# Side-chain changes in an antibody Fv designed against a DUF3263 protein

The starting design was an antibody Fv modelled against a DUF3263 domain-containing protein from Nocardiaceae, whose sequence here may represent a single domain. All structures and binding effects below were predicted by computation, and none is an experimental result.

Target: MTRTPFPAASRSTTPGAAPLATDPTDPSETDLAMVAFLRRWYVYGGGRAEDILVEFGLAPLEFFGRVKVSLENGVRVTDRALVEPMLAVCRKRLWLGQ

Starting design: VH: QVQLQQSGAELVKPGASVKLSCTPSGFSITEDYFQWVKQRPEQGLEWIGRIWPDFDFAKYDPKFQGKATITADTSSNTAYLQLSSLTSEDTAVYYCASRIPGSGGGGFSMYWGQGTTVTVSS VL: DIEMTQSPSSLGVSVGEKVTMSCKSSQNLSVNGLGKYRLAWYQQKPGQSPKLLIYWGSTRASGVPDRFTGTGSGTDFTLTISSVKAEDLAVYYCQQYTYSPSTFGAGTKLELK

The predicted pose of the binder on its target:
Amino acid sequence: MTRTPFPAASRSTTPGAAPLATDPTDPSETDLAMVAFLRRWYVYGGGRAEDILVEFGLAPLEFFGRVKVSLENGVRVTDRALVEPMLAVCRKRLWLGQ
Amino acid sequence: QVQLQQSGAELVKPGASVKLSCTPSGFSITEDYFQWVKQRPEQGLEWIGRIWPDFDFAKYDPKFQGKATITADTSSNTAYLQLSSLTSEDTAVYYCASRIPGSGGGGFSMYWGQGTTVTVSS
Amino acid sequence: DIEMTQSPSSLGVSVGEKVTMSCKSSQNLSVNGLGKYRLAWYQQKPGQSPKLLIYWGSTRASGVPDRFTGTGSGTDFTLTISSVKAEDLAVYYCQQYTYSPSTFGAGTKLELK
């Protein structure tokens, strides 16, 4: 089976849509932006709660929960060796509740 | 030293296509996203769209759907903007810009290329 | 699309003068209660690429002098230059990056009287 690099249901958002982090009209780009953030910050423990809140409007529990699901459902990163380290950060942050 | 180098000026005929390039030095195009911005002579800035190279995912302003195609090649560390079916309305400077997260987990920088002038004349 | 309205379109100033310019969004850009907004200000000097001045509505980018201040909330944002220098003569653009597509204001041109 050919795997798409992104869920087939993604679409362009219309103007005036809800904030990026919680926007149901463009969830595919939001999920990509969140995975990209973790790819940058997983080496440093996943990023600070303040930065996540400013960038996405999410508390850490919601952020890492959503990123974990995205990675488990096959969002591709170019370097596949990063997937498990990124998941490990998600699991740790979820366990800590921070 | 962080820099975005854009390809050289283009003089093209109506109906043609052109492919512009944007190559960073000092960082990988997979760090974050690249965006492309159009500026017609003595006009403001228009957002064309952006690409997340690590996911090969591009997003466009609807008015550039069908006009612009944004791609990236991670092996050559280069982002591209292709413009099709050129008309005089496409005569502009085209900028690439990349967001780079700040060190230590906070903030970001934004780097802009020098711009590529596209002139469409009959 | 989110419409970003900048005023005035141009502004004549003398060196040393305090100036303010406005950027208004057709939609509320608020987040989180931290007083930060996904709104940026850029400076573009003649013949040059834009340069980031302010992001998150009020955070100065690295290397930007403290005479530049971004303020505002919700839909209304202001860029202030506390004491204009000759090198500040440029067009200033705001950009919302909260919603897709991202949009720029039309710019405010700062000119020497």
């Amino acid at each position: 089976m050919t795997r798409t690099p992104f869920p087939a249901a993604s679409r362009s958002t219309t103007p005036g849509a809800a904030p990026l982090a919680t926007d149901p009209t463009d969830p595919s780009e939001t999920d990509l932006a969140m995975v990209a953030f973790l790819r940058r910050w997983y080496v440093y423990g996943g990023g600070r709660a303040e930065d996540i809140l400013v960038e996405f409007g999410l508390a850490p529990l919601e952020f890492f929960g959503r990123v974990k699901v995205s990675l488990e459902n096959g969002v591709r990163v170019t370097d596949r060796a990063l997937v498990e380290p990124m998941l490990a950060v998600c699991r740790k942050r979820l366990w800590l509740g921070q | 030293q962080v820099q975005l180098q854009q390809s050289g000026a283009e003089l093209v005929k109506p109906g043609a296509s052109v492919k512009l390039s944007c190559t960073p030095s000092g960082f990988s195009i997979t760090e974050d996203y690249f965006q492309w911005v159009k500026q017609r002579p003595e006009q403001g800035l228009e957002w064309i769209g952006r690409i997340w190279p690590d996911f090969d995912f591009a997003k466009y302003d609807p008015k550039f759907q069908g006009k612009a195609t944004i791609t990236a090649d991670t092996s050559s560390n280069t982002a591209y903007l292709q413009l099709s079916s050129l008309t005089s309305e496409d005569t502009a400077v085209y900028y690439c810009a990349s967001r780079i997260p700040g060190s230590g987990g906070g903030g970001f920088s934004m780097y802009w290329g020098q711009g590529t002038t596209v002139t469409v004349s009959s | 699309d989110i419409e970003m309205t900048q005023s005035p379109s141009s502004l004549g100033v003398s060196v040393g003068e305090k100036v303010t310019m406005s950027c208004k969004s057709s939609q509320n850009l608020s987040v989180n209660g931290l007083g930060k907004y996904r709104l940026a200000w850029y400076q573009q000097k003649p013949g040059q690429s834009p340069k980031l001045l302010i992001y998150w509505g009020s955070t100065r980018a690295s290397g930007v002098p403290d005479r530049f201040t971004g303020t505002g909330s919700g839909t209304d944002f202001t860029l202030t230059i506390s004491s204009v220098k000759a090198e500040d003569l440029a067009v200033y653009y705001c950009q919302q990056y909260t919603y897709s597509p991202s949009t720029f204001g039309a710019g405010t041109k700062l000119e020497l009287k």

Numbering is sequential along each chain. Binder residues carry a VH or VL prefix; unprefixed residues belong to the target.

CDR-H2 lay against a target helix, with VH Trp52, VH Phe55 and VH Phe57 covering Glu29, Leu32, Ala33, Val35 and Ala36. VH Asp54 paired with Arg39 and hydrogen-bonded to Thr78 in a nearby loop. Further salt bridges joined VH Glu31 to Arg40, VH Arg50 to Glu29, VH Lys59 to Asp26 and VH Arg99 to Glu55. The light chain gripped another helix around Leu53 and Val54. This design served as the first lead.

## 1. VH F55T and VL N32H

The variant carrying VH F55T and VL N32H was inferior to the starting design by the score and could not be placed reliably. VH Phe55 had covered Leu32, Val35, Ala36, Val75 and Val77, whereas VL Asn32 only grazed Leu53 and Val54. A small polar threonine may suit that hydrophobic patch poorly, although the two changes were not separated.

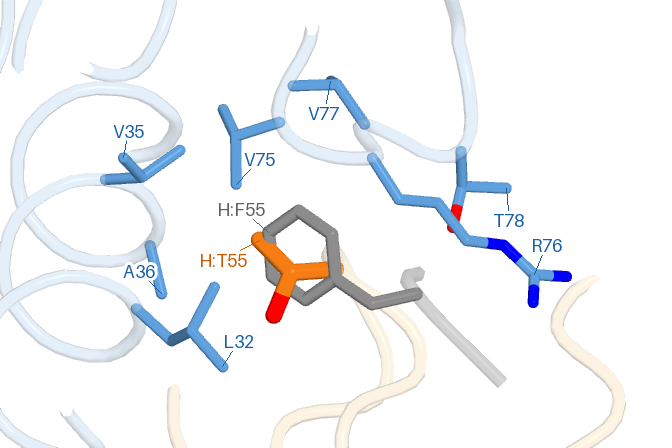
VH F55T near Leu32, Val35 and Ala36, with the old side chain gray, the new one orange and target residues blue. These views use one predicted model apiece and draw its polar contacts as dashes; the discussion ignores those that don't recur across predictions.

## 2. VH G106Y and VL R38F

Combining VH G106Y with VL R38F also gave an inferior score, with no dependable pose. VH Gly106 had lain at the edge of Arg48 and Asp51, and VL Arg38 had hydrogen-bonded to the Glu55 backbone. Either new aromatic ring might have crowded the interface.

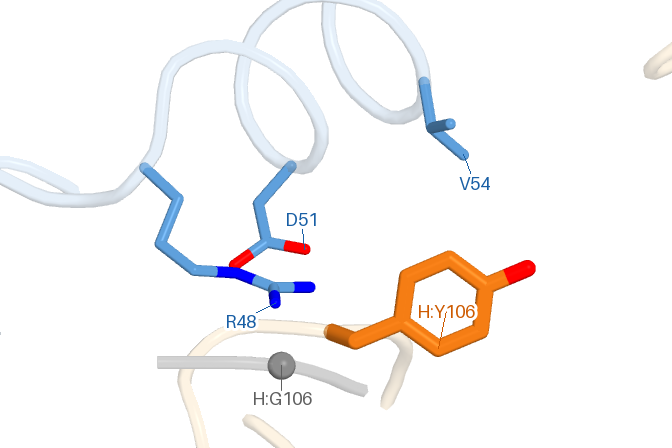
VH G106Y beside Arg48, Asp51 and Val54.

## 3. VH F55V and VL A61E

VH F55V with VL A61E scored level with the starting design, which was retained. VH Val55 held Val35 and Ala36 but gave up Leu32, Val75 and Val77; VL position 61 made no steady contact in either form. The shifted pose added VH Trp52 packing on Glu29 and a VH Pro53 backbone bond to Thr78, while VH Asp54 lost a bond to Thr78. The phenyl ring thus appeared dispensable.

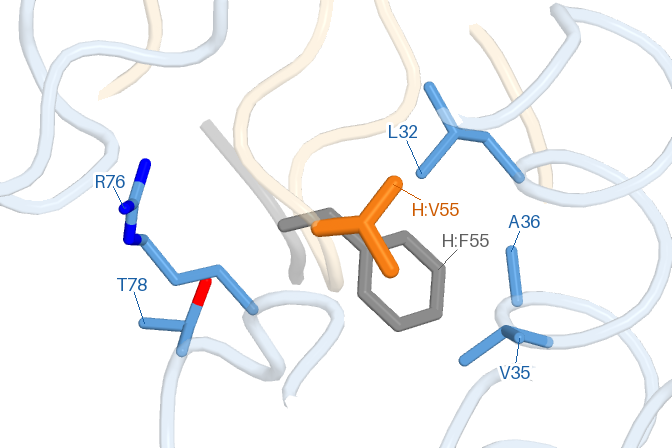
VH F55V near Leu32, Val35 and Ala36, with the old binder laid onto the new pose.

## 4. VH D54E and VH G105S

With VH D54E and VH G105S, the design was superior by the score and became the current lead. In an adjusted pose, VH Glu54 kept the Arg39 salt bridge and added packing on Val77 and Thr78, its side chain still bonding to Thr78 although its backbone no longer did. VH Ser105, like the glycine, only brushed Arg48 and Asp51. The longer reach of glutamate was a plausible, but not isolated, cause.

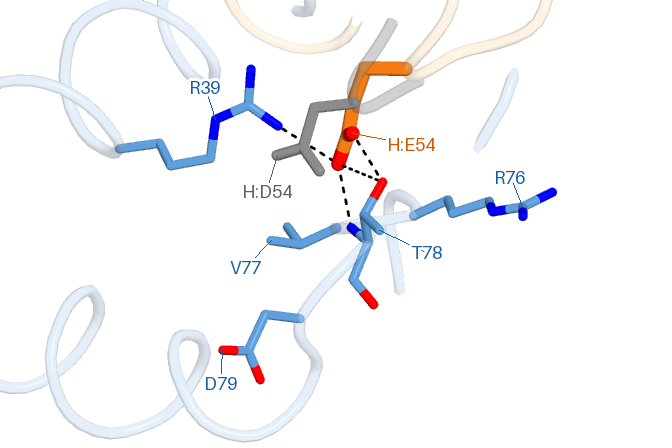
VH D54E among Arg39, Val77 and Thr78.

## 5. VH W52K and VH S105E

VH W52K plus VH S105E was far inferior to the current lead, and its placement was uncertain. VH Trp52 had packed on Glu29, Ala33 and Ala36 and hydrogen-bonded to Glu29. Lysine offers no comparable flat surface, and a glutamate at VH position 105 may have been repelled by Asp51.

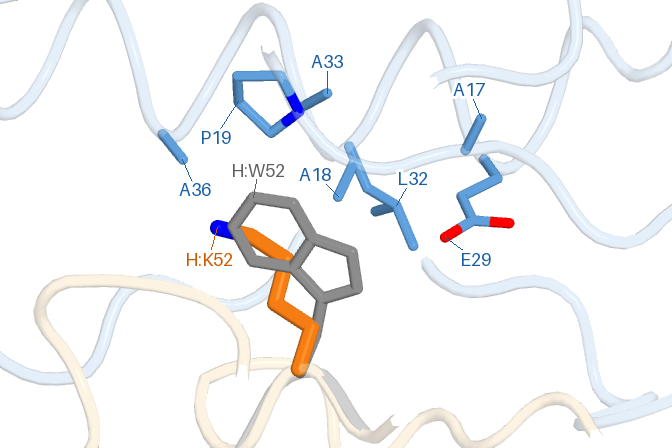
VH W52K near Glu29, Ala33 and Ala36, with the variant laid onto the earlier pose.

## 6. VH Y33M and VL S100I

The score marked VH Y33M with VL S100I as greatly inferior, and no convincing complex emerged. Neither original residue had touched the target steadily, so the contacts did not explain the loss. An indirect effect on loop shape was possible.

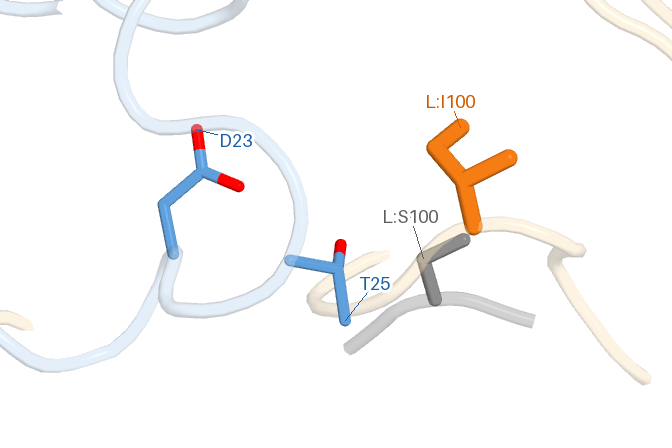
VL S100I near Asp23 and Thr25.

## 7. VH W52Y and VL T98N

VH W52Y and VL T98N together proved inferior by the score. VH Tyr52 packed only on Ala33, losing Glu29 and Ala36, and VL Asn98 lost a marginal contact with Asp23. The pose moved, adding backbone bonds from VH Glu54 to Thr78 and VH Ser105 to Arg48, plus VL Val31 packing on Val54. These evidently did not compensate, suggesting that the helix favored the broader indole ring.

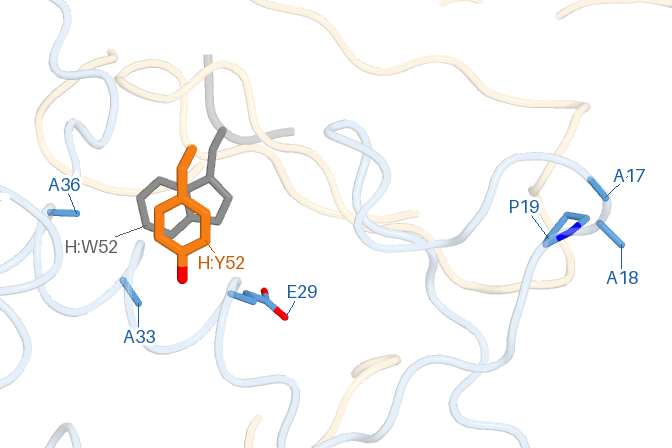
VH W52Y against Glu29, Ala33 and Ala36.

## 8. VH E31A and VH E54D

Pairing VH E31A with the reversion VH E54D produced an inferior score. VH Glu31 had only skimmed Arg39 and Arg40 in the current lead, and alanine skimmed Arg40 alone. VH Asp54 kept the Arg39 salt bridge and bonded to Thr78 through its backbone, but stopped packing on Val77 and Thr78, although VH Phe55 reached Val77 as the pose shifted. Reduced packing, or less negative charge beside the arginines, could have been responsible.

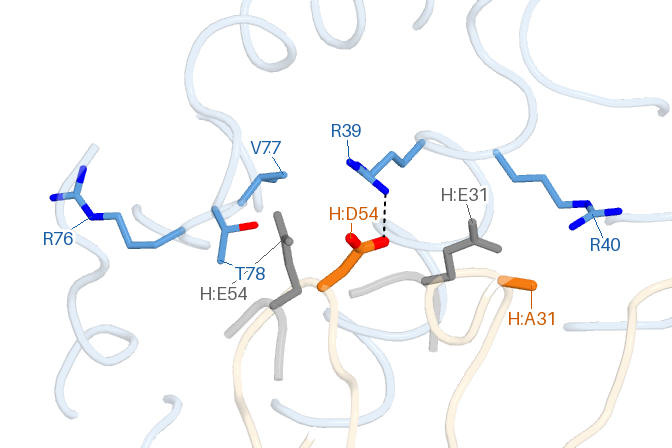
VH E54D and VH E31A near Arg39, Arg40 and Thr78.

## 9. VH W52T and VH G104F

The variant with VH W52T and VH G104F was far inferior by the score and lacked a trustworthy pose. Threonine is probably too small to cover Glu29, Ala33 and Ala36 as the tryptophan had. Phenylalanine also added bulk where VH Gly104 had just reached Trp41, so either change could have contributed.

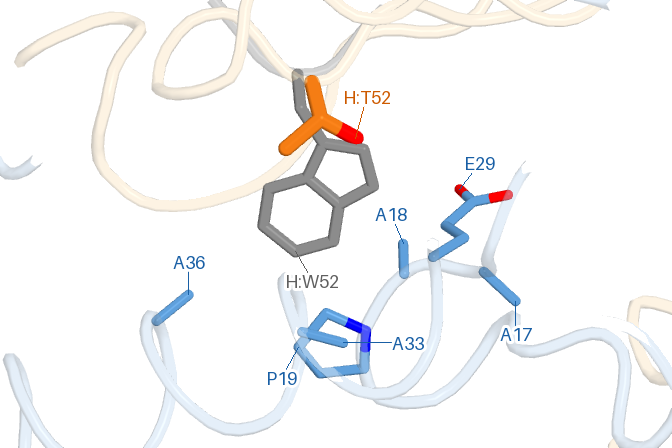
VH W52T near Glu29, Ala33 and Ala36, with the variant laid onto the earlier pose.

## 10. VH K59H and VH F108Y

By the score, VH K59H with VH F108Y was inferior. VH Lys59 had formed salt bridges with Asp26 and Glu29, which the shorter, largely neutral histidine hardly reached. VH position 108 had no steady contact either way, and the altered pose cost VL Asn32 its bond to the Leu53 backbone. Lost charge pairing was the likeliest explanation.

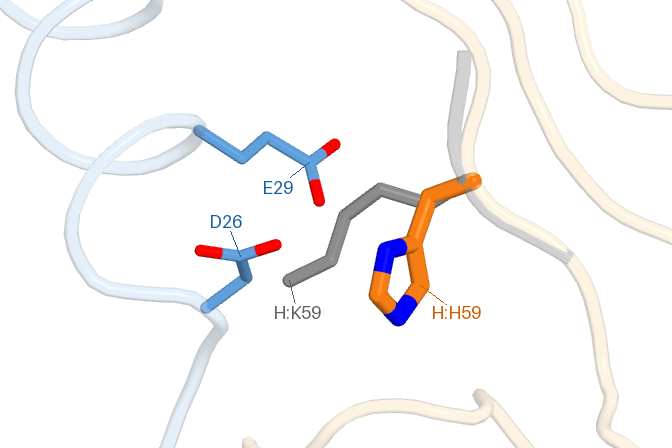
VH K59H beside Asp26 and Glu29, with the old binder laid onto the new pose.

## 11. VH G106L and VL Y97Q

VH G106L and VL Y97Q left the score essentially unchanged, and neither was kept. In a shifted pose, VH Leu106 packed on Asp51 and Val54, while VL position 97 remained without steady contact. There was apparently room for leucine, but the added packing brought no net benefit in this pairing.

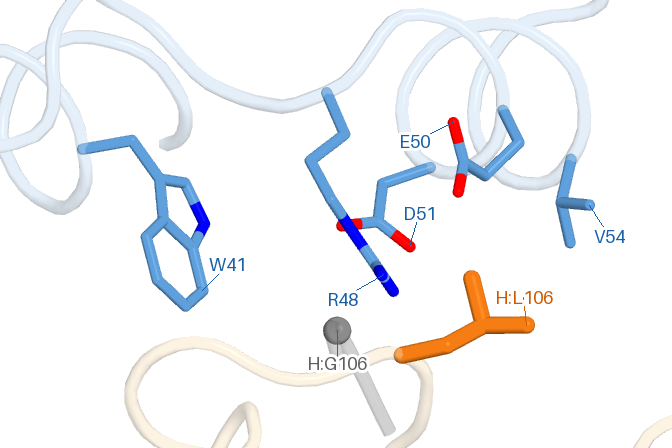
VH G106L beside Asp51 and Val54.

## 12. VH E54D and VH F55V

Introducing VH E54D alongside VH F55V made the design inferior by the score. VH Asp54 lost the Arg39 salt bridge and the packing on Val77 and Thr78, and VH Val55 lost Leu32. The pose moved so that the VH Pro53 and VH Asp54 backbones bonded to Thr78, but the VH Trp52–Glu29, VL Asn32–Leu53 and VL Tyr99–Pro24 contacts disappeared. Since valine had been tolerated in variant 3, the aspartate was the more probable liability.

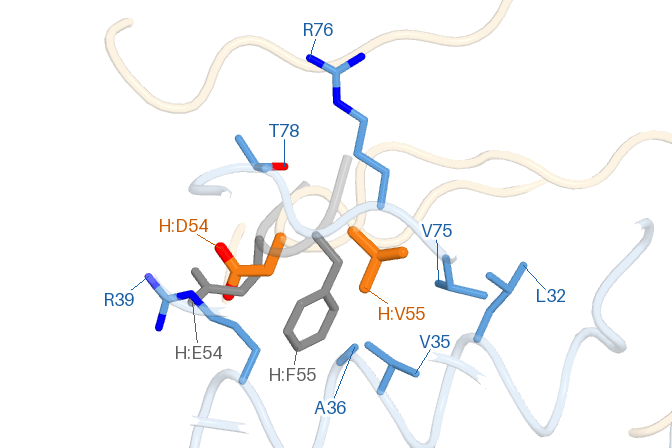
VH F55V and VH E54D near Val35, Arg39 and Thr78, with the old binder laid onto the new pose.

## 13. VH F55R and VH K59T

A far inferior score followed VH F55R with VH K59T, and the binder found no settled position. The pair put a charge where phenylalanine had covered Leu32, Val35 and Ala36, and removed the lysine serving Asp26 and Glu29. Both changes plausibly mismatched the local surface.

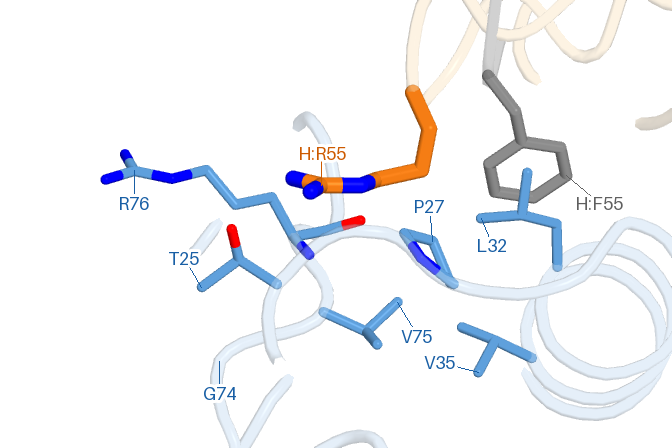
VH F55R near Leu32, Val35 and Arg76.

## 14. VH R99I and VL Y97M

VH R99I combined with VL Y97M was likewise far inferior, leaving the pose unresolved. VH Arg99 had paired with Glu55 despite lying near the like-charged Arg40, whereas VL Tyr97 had no steady contact. Isoleucine cannot form that salt bridge, which probably mattered, although a structural role for the tyrosine was not excluded.

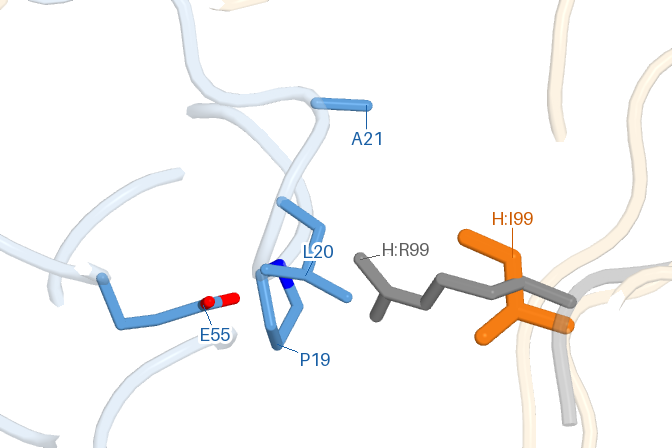
VH R99I near Glu55, with the variant laid onto the earlier pose.

## 15. VL R38I and VL Y99H

The score barely distinguished VL R38I plus VL Y99H from the current lead, which stayed in place. The changes removed, respectively, a hydrogen bond to the Glu55 backbone and packing on Pro24. After a shift, VL Val31 packed on Val54 and VL Ser100 bonded to Glu29, suggesting that these light-chain contacts were exchangeable.

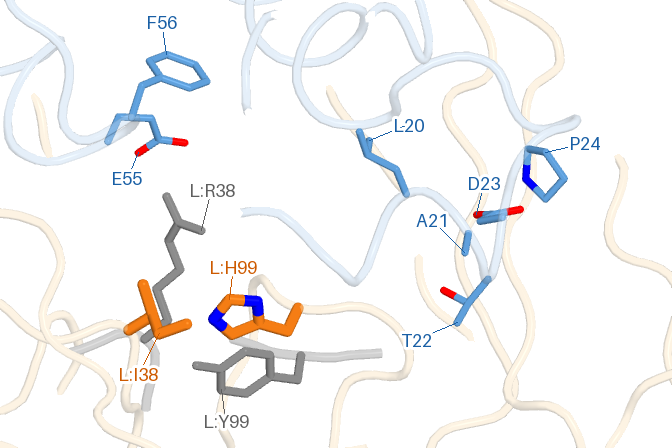
VL R38I and VL Y99H near Glu55 and Pro24.

## 16. VH P101L and VL T98Y

VH P101L with VL T98Y was superior by the score, and both changes were carried forward. VH Pro101 had packed only on Arg40; leucine also reached Phe37 and made a backbone bond to Arg40. VL Tyr98 made no steady contact. The new pose added a VH Glu31 backbone bond to Arg39 and VL Asn32 packing on Leu53. Hydrophobic contact with Phe37 offered the most direct explanation, though it was not tested alone.

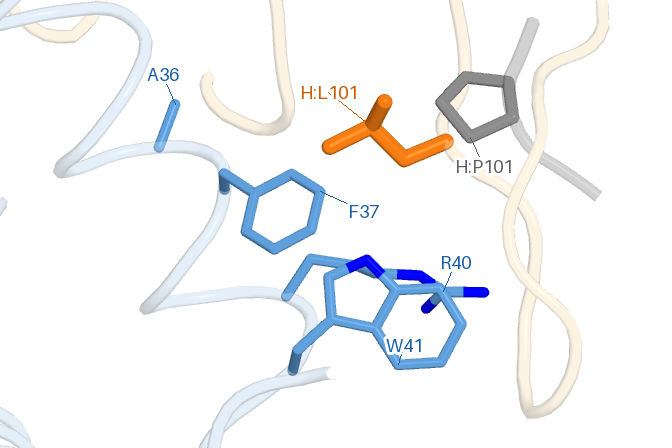
VH P101L beside Phe37, Arg40 and Trp41.

## 17. VH T30F and VH L101I

Adding VH T30F and VH L101I gave a variant inferior to the current lead. VH Phe30 lost the threonine's backbone bond to Arg39, and VH Ile101 kept Phe37 and its Arg40 bond but packed on Glu55 instead of Arg40. The shifted pose gained contacts including a VH Glu31–Arg40 salt bridge and VH Ser103 packing on Trp41, but lost VH Glu31's bond to Arg39 and some light-chain packing on Leu53 and Val54. This mixed exchange did not identify a single cause.

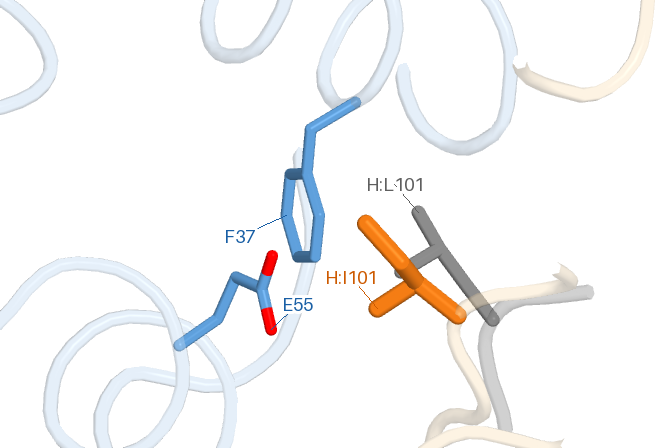
VH L101I near Phe37 and Glu55, with the old binder laid onto the new pose.

## 18. VH E54A and VH F55V

VH E54A together with VH F55V yielded a superior score and replaced the current lead. VH Ala54 gave up the Arg39 salt bridge but packed on Ala36 and Arg39 and bonded to Thr78 through its backbone. VH Val55 kept Leu32 and Val35 while releasing Ala36, Val75 and Arg76.

The repositioned binder gained a VH Pro53 backbone bond to Thr78 and salt bridges from VH Asp56 to Arg76 and VH Glu31 to Arg40. It lost the VH Thr30 and VH Glu31 backbone bonds to Arg39 and the VH Trp52 bond to Glu29. Two compact nonpolar side chains may have let the loop sit closer, which valine beside aspartate had apparently not achieved.

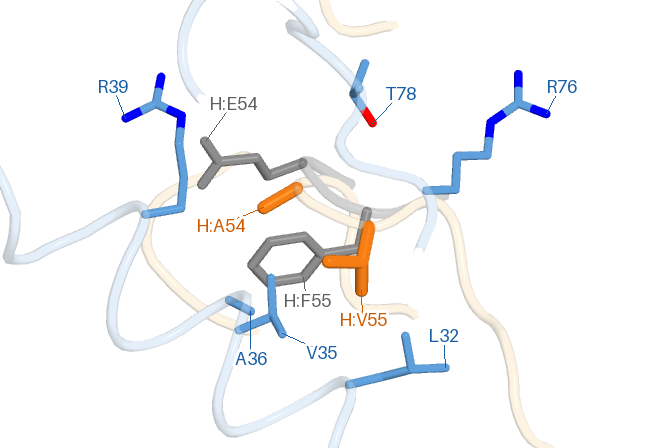
VH E54A and VH F55V near Leu32, Ala36, Arg39 and Thr78, with the old binder laid onto the new pose.

## The final design and the target's preferences

Variant 18 was the best overall, far superior to the start by the score and with a confidently predicted interface. Its net changes were VH D54A, VH F55V, VH P101L, VH G105S and VL T98Y.

Final design: VH: QVQLQQSGAELVKPGASVKLSCTPSGFSITEDYFQWVKQRPEQGLEWIGRIWPAVDFAKYDPKFQGKATITADTSSNTAYLQLSSLTSEDTAVYYCASRILGSGSGGFSMYWGQGTTVTVSS VL: DIEMTQSPSSLGVSVGEKVTMSCKSSQNLSVNGLGKYRLAWYQQKPGQSPKLLIYWGSTRASGVPDRFTGTGSGTDFTLTISSVKAEDLAVYYCQQYYYSPSTFGAGTKLELK

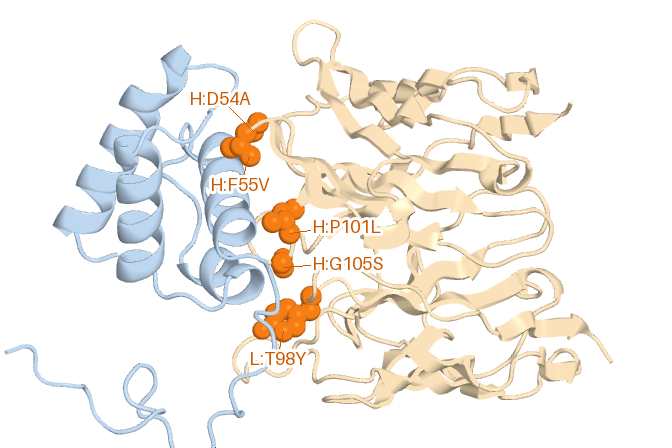
The final complex, with the target pale blue, the binder pale orange and side chains differing from the start as orange spheres.

Because changes came in pairs, preferences at single positions remained inferences. The predictions favored a broad tryptophan at VH 52 over Glu29, Ala33 and Ala36, and a nonpolar residue at VH 55 against Leu32 and Val35. At VH 54, glutamate fared better than aspartate, but alanine beside VH Val55 did best, with the backbone bonding to Thr78. Leucine at VH 101 suited Phe37, and long cationic side chains at VH 59 and VH 99 matched Asp26, Glu29 and Glu55. The light chain's contacts appeared more adaptable.

The predictions argued against shrinking VH Trp52, placing polar or charged residues at VH 55, or removing the charge of VH Lys59 or VH Arg99. Aromatic replacements for the CDR-H3 glycines, and the paired replacement of VH Tyr33 and VL Ser100, also warranted caution.